Scientist: The target is a bacterial PEP-utilising enzyme mobile domain-containing protein: MKVIAQGYNSFETKKSSEGEVVYLPNPQSVIKLIQSGKLKEHILLVQGGTTTFLSPALTMGAIGVITLSGAPESHLGILSREFQMPCVMTAHLVDSDTRYVTGGDNDAHFGAMISRLQGKRVRLDCSDVEQGKIVELD

The starting nanobody, numbered sequentially like the target, is: QVKLEESGGGLVQAGGSLRLSCAASGSLSSFNSMGWFRQAPGKEREFVADIPITGRSTYYADSVKGRFTIYRDNYKNTVYLQMNSLKPEDTAVYYCNANGRRASDSYWGQGTQVTVSS

Computed backbone of the complex, before any changes:
């Protein structure tokens, strides 16, 4: 087990969520996951912290979220605290210097993050007040 | 331009089987996931099955679990839906759907009719 990515912790919690990462690009991807009955088996990966189409998954008991952009003060940060769901925001790979750049071109960064995380079984470690860690499980 | 071509639909008696195919015009690796939706007359389009391009998970609507199997062939850039134990309730137009990384990267085939007679 090793830390492969990290970001801003939305809130400090001892709750530890584990699951296979699934990237959700649009509202239909969320509907498919909910209707499949596998929602609680997955850590949800979304591009932005203001993603509103994720709200149904949060209401139905999603167990953890990773965002590639957005701050803990964003809409998804606020909702994660309301539902007490572990959330690591604006994540980056620990073995890469590439970071999200506000107002910049982030396509390569997003692509690398999605490629590294999609389909991997991970744990969200949100025990630190500022830093959330994404731990790859074998 | 992404093109999705469905095939394999038809008329079958209840209890029968069909295999739907969805061939993509380019490499499957350019997508995040591919899958199937269906729409019966007068009803909303509903999810059937989905397969991410990476990972081991496959996703099924509750109504088709145990009867339908989704799988892919990367060499042919094709996703298949094996439909067994078909019921009249499965009668619909079946649409292939592919999604890329961006919300706007959602592509649909033109649909293939499946009719299950009792």
């Amino acid at each position: 087990m090793k830390v492969i990515a990290q970001g801003y912790n939305s809130f400090e919690t001892k709750k530890s969520s584990e699951g296979e990462v699934v990237y959700l690009p649009n509202p239909q991807s969320v509907i498919k996951l909910i209707q499949s009955g596998k929602l609680k088996e997955h850590i949800l990966l979304v591009q932005g912290g203001t993603t509103t189409f994720l709200s149904p998954a949060l209401t139905m008991g999603a167990i953890g979220v990773i965002t590639l952009s957005g701050a803990p003060e964003s809409h998804l940060g606020i909702l994660s605290r309301e539902f007490q769901m572990p959330c690591v925001m604006t994540a980056h790979l620990v073995d890469s210097d590439t970071r999200y750049v506000t107002g910049g071109d982030n396509d390569a960064h997003f692509g690398a993050m999605i490629s590294r995380l999609q389909g991997k079984r991970v744990r969200l470690d949100c025990s630190d007040v500022e830093q959330g860690k994404i731990v790859e499980l074998d | 331009q992404v093109k999705l071509e469905e095939s394999g639909g038809g008329l079958v008696q209840a209890g029968g089987s069909l295999r739907l195919s969805c061939a993509a015009s380019g490499s499957l690796s350019s997508f995040n996931s591919m899958g199937w939706f269906r729409q019966a007359p007068g009803k909303e389009r509903e999810f059937v099955a989905d397969i991410p391009i990476t990972g081991r998970s496959t996703y099924y609507a509750d109504s088709v679990k145990g009867r339908f199997t989704i799988y892919r062939d990367n060499y042919k850039n094709t996703v298949y839906l094996q439909m067994n134990s078909l019921k009249p309730e499965d009668t619909a137009v079946y649409y292939c759907n592919a999604n890329g990384r961006r919300a706007s990267d959602s592509y649909w085939g033109q649909g293939t009719q499946v009719t299950v007679s009792s």

All structures and outcomes here are computed predictions, not measurements.

Comment on whether mutating the binder's Ser33 to Met, Asn97 to Tyr and Arg101 to Lys favours predicted binding.

Colleague: It strongly disfavours predicted binding, leaving no reliable pose. Ser33 and Asn97 only graze the target's Lys32, so larger replacements may crowd it. Arg101, in CDR3, hydrogen-bonds through its backbone to the target's Tyr23 and lies against Gly111 and Ile114. Any of the three could be responsible, and the starting design remains the current lead.

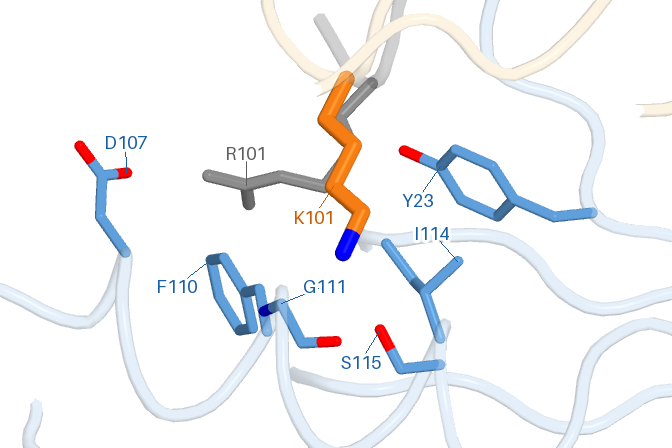
Arg101 to Lys overlaid on the earlier pose near the target's Tyr23, Gly111 and Ile114, with the old side chain gray, the new orange and target residues blue. The close-ups each come from a single predicted structure, whose polar contacts are dashed; only those that persist from model to model count as bonds in the text.

Scientist: Would Tyr59 to Thr, in CDR2, leave the nanobody binding any differently from the current lead?

Colleague: Yes, much more weakly by prediction, with no dependable pose. Tyr59 rests against the target's Leu33, Ser36, Lys38 and His42, and hydrogen-bonds to His42. Threonine keeps a hydroxyl but is probably too short to span that patch.

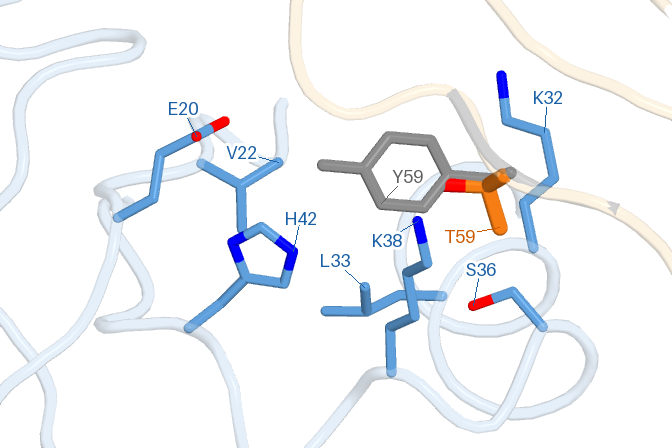
Tyr59 to Thr overlaid on the earlier pose, by the target's Leu33, Ser36, Lys38 and His42.

Scientist: Is the binder's Arg56 to Leu deleterious to predicted binding?

Colleague: Yes, severely so in the model, and the pose becomes uncertain. This CDR2 arginine only brushes the target's Glu20, so contacts hardly explain the drop. A positive charge near that acid may help even without a salt bridge.

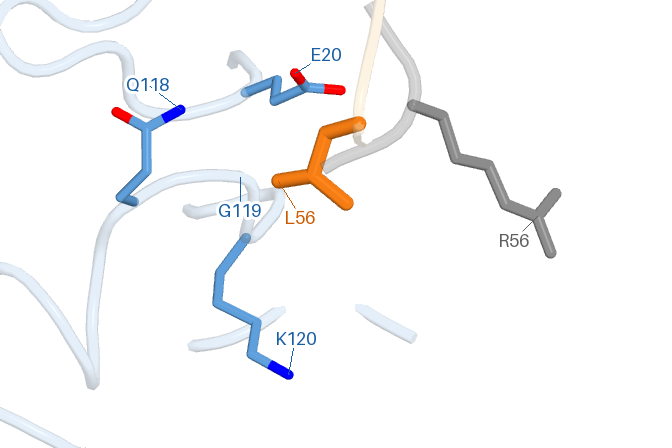
Arg56 to Leu overlaid on the earlier pose, near the target's Glu20.

Scientist: Comment on how Asn32 to Ser with Tyr59 to Leu affects the binder.

Colleague: The pair disfavours predicted binding. In CDR1, serine makes even less of asparagine's faint contact with the target. Leu59 still packs against the target's Leu33, Ser36 and Lys38 and adds Lys32, but loses His42 and its hydrogen bond. That loss may matter, although Asn97 gains a hydrogen bond to the target's Lys32, and Arg101 a salt bridge to its Asp107.

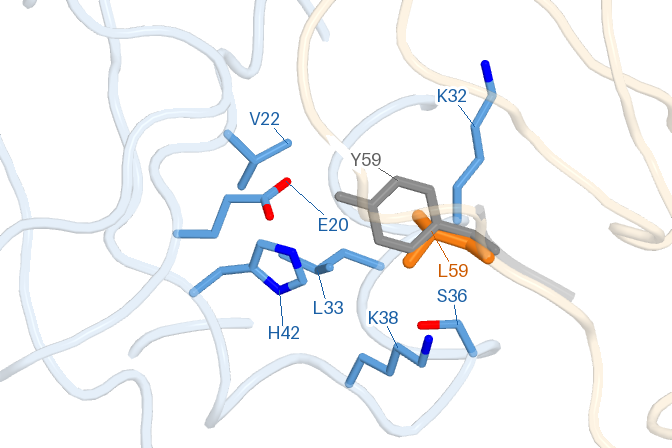
Tyr59 to Leu among the target's Lys32, Leu33, Ser36, Lys38 and His42.

Scientist: Would the binder's Ser57 to Tyr change anything?

Colleague: Yes, binding is predicted to be far weaker, and no pose can be trusted. Ser57, in CDR2, hydrogen-bonds to the target's Glu20. Tyrosine carries its hydroxyl much farther out, on a ring that may not fit.

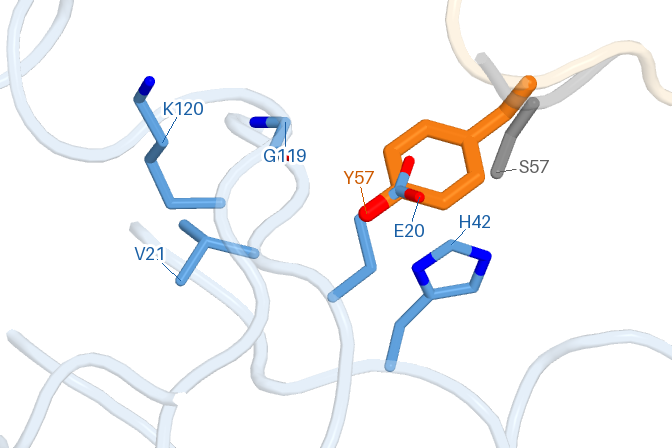
Ser57 to Tyr overlaid on the earlier pose, by the target's Glu20 and His42.

Scientist: Is Met34 to Val with Ala103 to Pro deleterious?

Colleague: No, it is predicted to be advantageous, and this becomes the current lead. Binder position 34 has no consistent target contact either way, and Pro103, like alanine, skims the target's Pro25 and Asn26. Nearby, Arg101 gains packing against the target's Tyr23 and a salt bridge to Asp107. Proline may steady CDR3, or valine may adjust the core, but their effects cannot be separated.

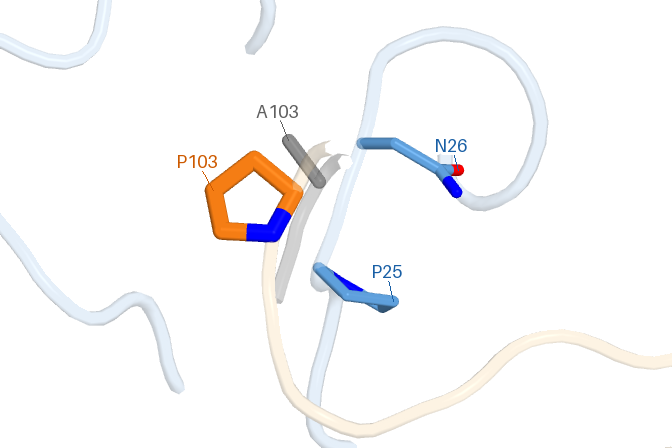
Ala103 to Pro beside the target's Pro25 and Asn26.

Scientist: Comment on Thr58 to Asn, Arg101 to Lys and Arg102 to Tyr together.

Colleague: They heavily disfavour predicted binding, and no convincing pose emerges. Thr58 hydrogen-bonds to the target's Lys38 through its backbone, which asparagine could in principle also do. Both arginines form salt bridges with the target's Asp107, so weakening that charge pairing is a plausible cause, though unproven.

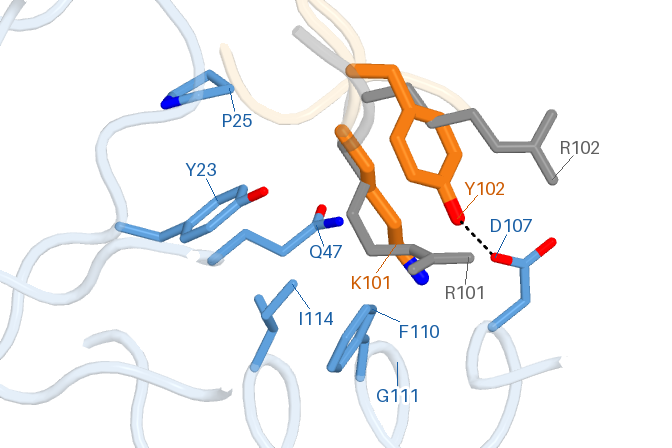
Arg101 to Lys and Arg102 to Tyr near the target's Tyr23, Asp107 and Ile114.

Scientist: Would Ser106 to Asn, in CDR3, bind any differently?

Colleague: Yes, more strongly according to the prediction, so it joins the current lead. Serine makes no lasting target contact, while the longer asparagine just reaches the target's Gln28. A polar amide suits that neighbour, but so light a touch does not fully explain the gain.

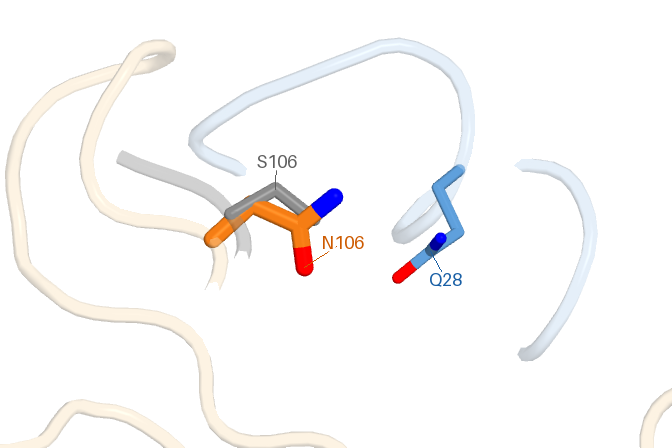
Ser106 to Asn beside the target's Gln28.

Scientist: Is combining Asn32 to Ile, Ser57 to Leu and Pro103 to Phe deleterious?

Colleague: Yes, predicted binding falls sharply. In the current lead, Asn32 hydrogen-bonds to the backbone of the target's Tyr23, and Ser57 to its Glu20. The replacements merely pack against those residues, and the binder's Thr54 loses a hydrogen bond to the target's Gln118. Phe103 spreads over the target's Asn26, Pro27 and Phe53, and other contacts appear elsewhere, but these apparently cannot compensate.

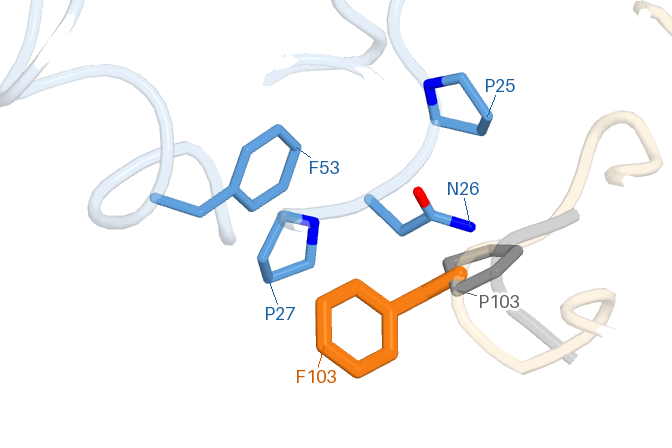
Pro103 to Phe by the target's Asn26, Pro27 and Phe53.

Scientist: Comment on the binder's Arg101 to Tyr alone.

Colleague: It disfavours predicted binding. Tyrosine keeps the backbone hydrogen bond to the target's Tyr23 and packs against Tyr23 and Ile114. However, it gives up Gly111 and both the salt bridge and hydrogen bond to Asp107. The binder's Thr54 also loses its hydrogen bonds to the target's Gln118, so the cost may extend beyond the lost charge.

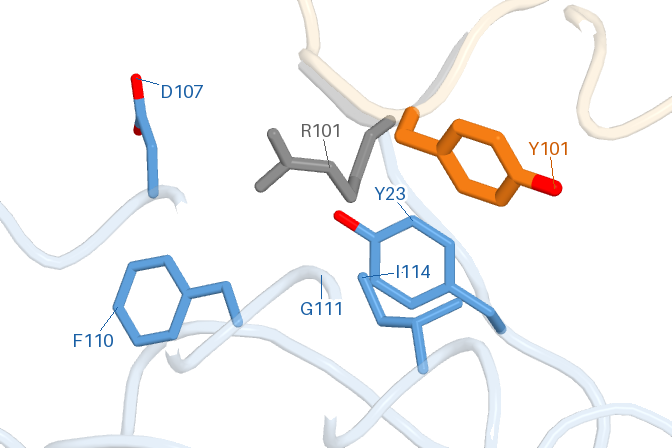
Arg101 to Tyr among the target's Tyr23, Asp107, Gly111 and Ile114.

Scientist: Would Asn32 to Gln with Asn97 to Tyr alter the nanobody's binding?

Colleague: Yes, it is expected to bind much more weakly, with no credible pose. Glutamine's extra carbon could misplace the amide that bonds to the target's Tyr23 backbone. Asn97 lightly touches the target's Gln28 and Lys32, where a ring may lack room. Tyr97 also features in the first round's decline, but never appears alone.

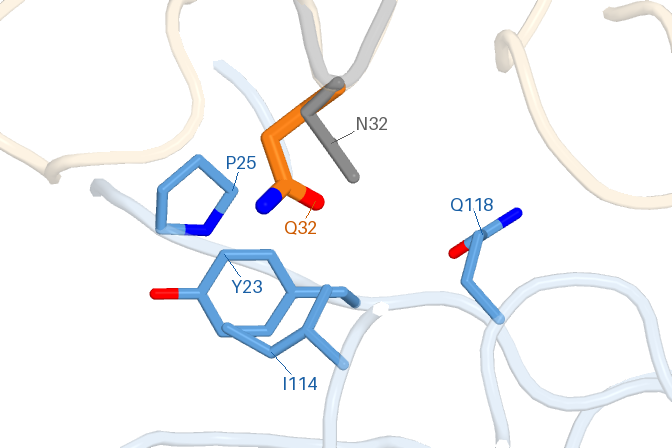
Asn32 to Gln overlaid on the earlier pose, near the target's Tyr23 and Pro25.

Scientist: Is the binder's Pro103 to Leu deleterious?

Colleague: Yes, markedly so in the prediction. Proline only skims the target's Pro25 and Asn26, whereas leucine presses against Asn26. The pose shifts, and the binder's framework Phe37 loses its packing against the target's Gln28. Since alanine is tolerated and phenylalanine accompanies a large drop, this position seems to prefer compact residues.

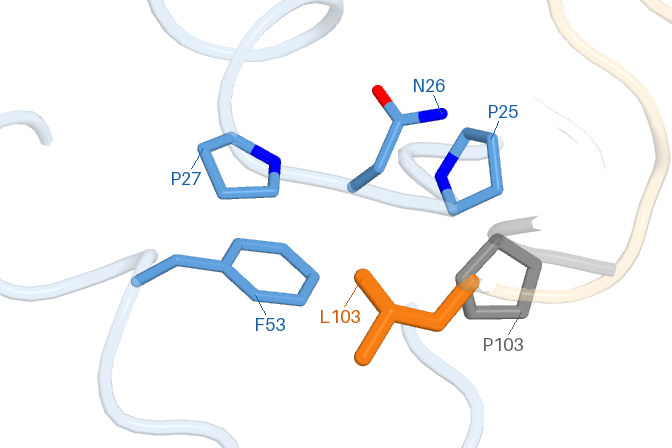
Pro103 to Leu by the target's Pro25, Asn26 and Pro27.

Scientist: Comment on Gly55 to Asn, Gly100 to Ala and Pro103 to Met as a set.

Colleague: They greatly disfavour predicted binding, leaving the pose unresolved. Gly55 sits lightly against the target's Glu20 and Gly119, and Gly100 against its Pro25. Glycine permits close approaches and unusual backbone turns, so either replacement could distort a loop. Methionine also puts bulk at 103 again, so the cause is ambiguous.

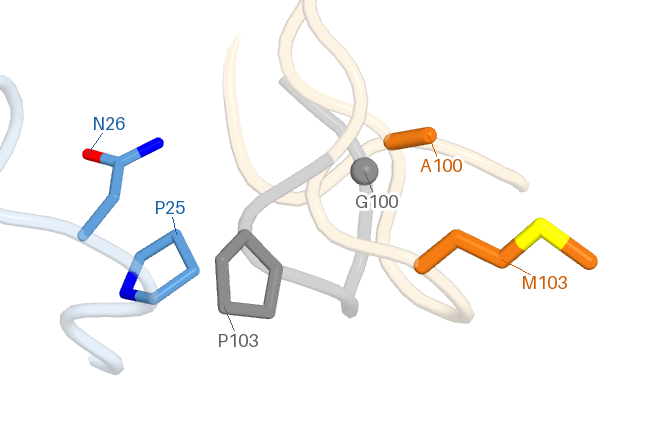
Pro103 to Met and Gly100 to Ala overlaid on the earlier pose, by the target's Pro25 and Asn26.

Scientist: Would Arg102 to Gly with Asn106 to Asp make a difference?

Colleague: Yes, modelled binding is far weaker, with no reliable placement. Glycine cannot make Arg102's salt bridge to the target's Asp107 and may loosen CDR3. Aspartate puts a negative charge where Asn106 brushes the target's Gln28. Either could contribute.

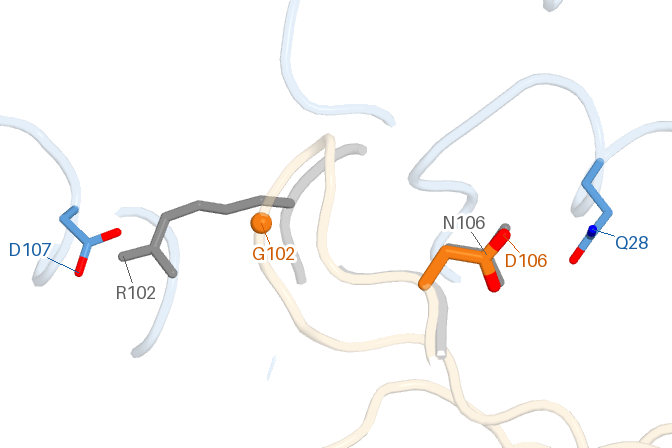
Asn106 to Asp and Arg102 to Gly overlaid on the earlier pose, near the target's Gln28 and Asp107.

Scientist: Is the binder's Arg101 to Val deleterious?

Colleague: Yes, it is predicted to be. Only the backbone hydrogen bond to the target's Tyr23 survives, since that does not depend on the side chain. Valine cannot pair with Asp107 and seems too short to pack against Gly111 and Ile114.

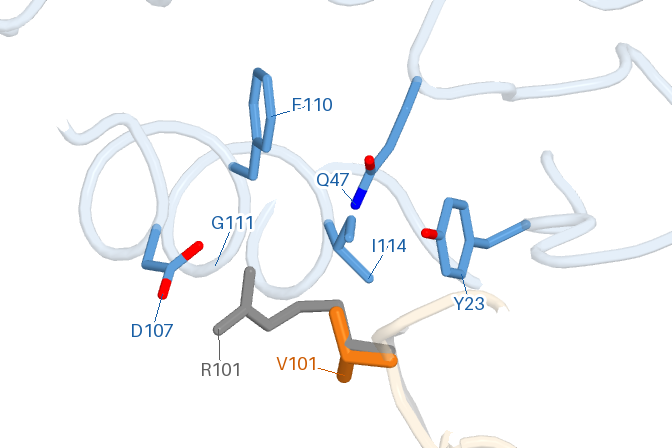
Arg101 to Val near the target's Tyr23, Asp107, Gly111 and Ile114.

Scientist: Comment on Thr54 to Leu, Asn99 to Asp and Arg101 to Phe together.

Colleague: They favour predicted binding, and all three enter the current lead. Leu54, in CDR2, keeps one of threonine's two hydrogen bonds to the target's Gln118 and adds packing against Ser115 and Gln118. Asp99, in CDR3, retains the hydrogen bond to the target's Asn26, packs against Pro25 and forms a salt bridge with Lys32. It gives up the bond to Gln28, which the binder's Asn97 now supplies.

Phe101 loses the target's Asp107 and Gly111 but keeps the Tyr23 backbone bond and packs against Tyr23 and Ile114. Those contacts resemble Tyr101's, which does worse than arginine, so phenylalanine may simply be carried by the other mutations. None is isolated here.

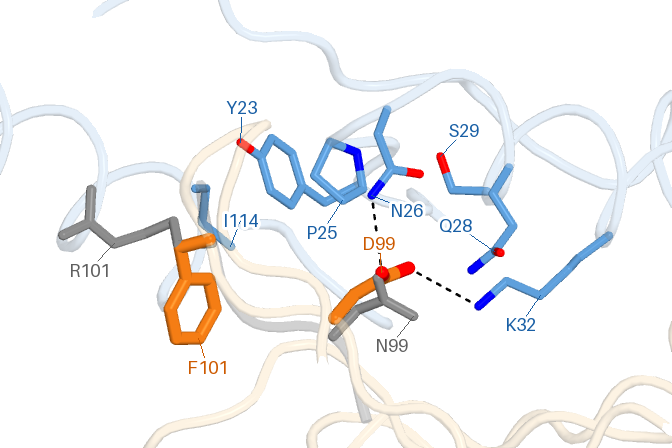
Arg101 to Phe and Asn99 to Asp by the target's Tyr23, Pro25, Asn26, Lys32 and Ile114.

Scientist: Would Arg102 to Tyr alone bind any differently from this current lead?

Colleague: Yes, more weakly in the model. Tyrosine hydrogen-bonds to the target's Asp107 but cannot reproduce arginine's salt bridge. With phenylalanine at 101, Arg102 is that acid's only charged partner, and a neutral bond appears to be a poorer substitute.

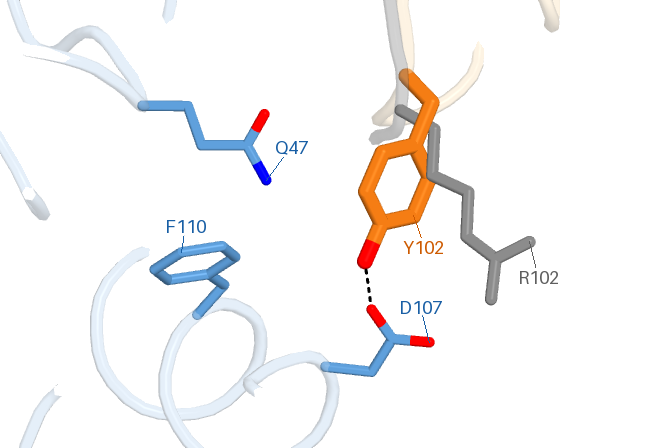
Arg102 to Tyr near the target's Gln47, Asp107 and Phe110.

Scientist: Is the binder's Leu54 to Gly deleterious?

Colleague: Yes, predicted binding weakens. Glycine hardly meets the target's Gln118, losing the backbone hydrogen bond and the packing against Ser115 and Gln118. The binder's Ser33 gains a hydrogen bond to the target's Lys32, but Arg102 loses its salt bridge. Leucine probably helps seat the loop, though this compares it with glycine rather than the original threonine.

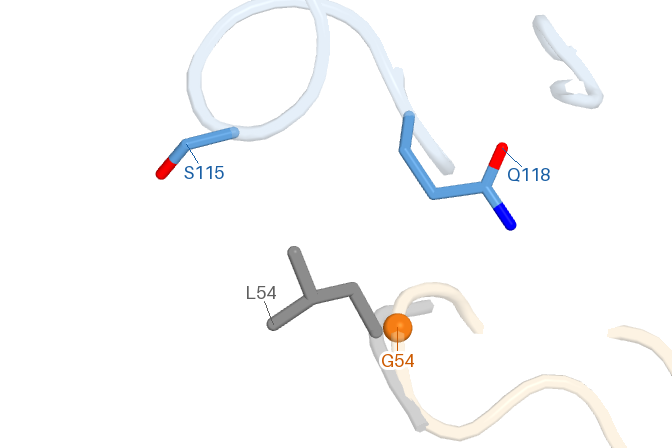
Leu54 to Gly beside the target's Ser115 and Gln118.

Scientist: Which design is best overall?

Colleague: The one carrying Met34 to Val, Thr54 to Leu, Asn99 to Asp, Arg101 to Phe, Ala103 to Pro and Ser106 to Asn. It is predicted to bind far better than the start, with a confidently modelled interface: QVKLEESGGGLVQAGGSLRLSCAASGSLSSFNSVGWFRQAPGKEREFVADIPILGRSTYYADSVKGRFTIYRDNYKNTVYLQMNSLKPEDTAVYYCNADGFRPSDNYWGQGTQVTVSS

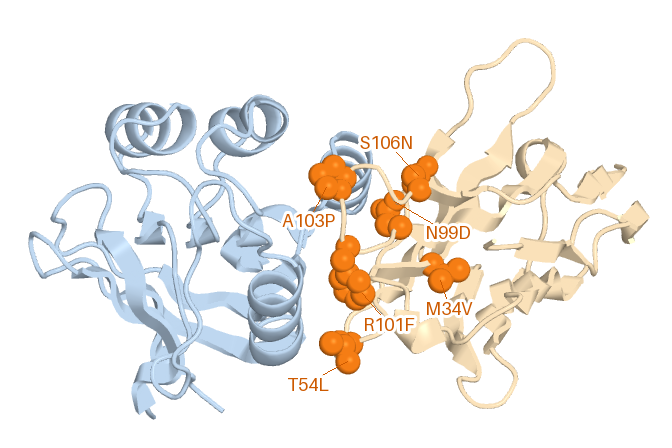
The whole final complex, with the target pale blue, the binder pale orange and side chains that differ from the start as orange spheres.

Scientist: What does this target want from a binder?

Colleague: The predictions favour surrounding the target's Lys32 with the binder's acidic Asp50 and Asp99 and its aromatic framework residues Phe37 and Phe47, although only position 99 among these is varied. In CDR2, they favour tyrosine at 59 to cover the target's Leu33 to His42 patch, a small hydrogen-bonding serine at 57 facing Glu20, arginine at 56, and leucine over glycine at 54.

In CDR3, they favour a positive charge at binder position 102 for the target's Asp107, a compact residue at 103 and asparagine at 106. Position 101 supplies a backbone bond to the target's Tyr23, with arginine preferred in single comparisons and phenylalanine accommodated alongside Leu54 and Asp99. The best design also keeps Asn32 and Asn97 bonded to the target's Tyr23 and Gln28.

The predictions argue against bulk at binder positions 57 and 103, shortening 59, and removing the charge at 56 or 102. More tentatively, they discourage enlarging 32, 97 or the loop glycines, and trading hydrogen bonds for hydrophobic contact alone.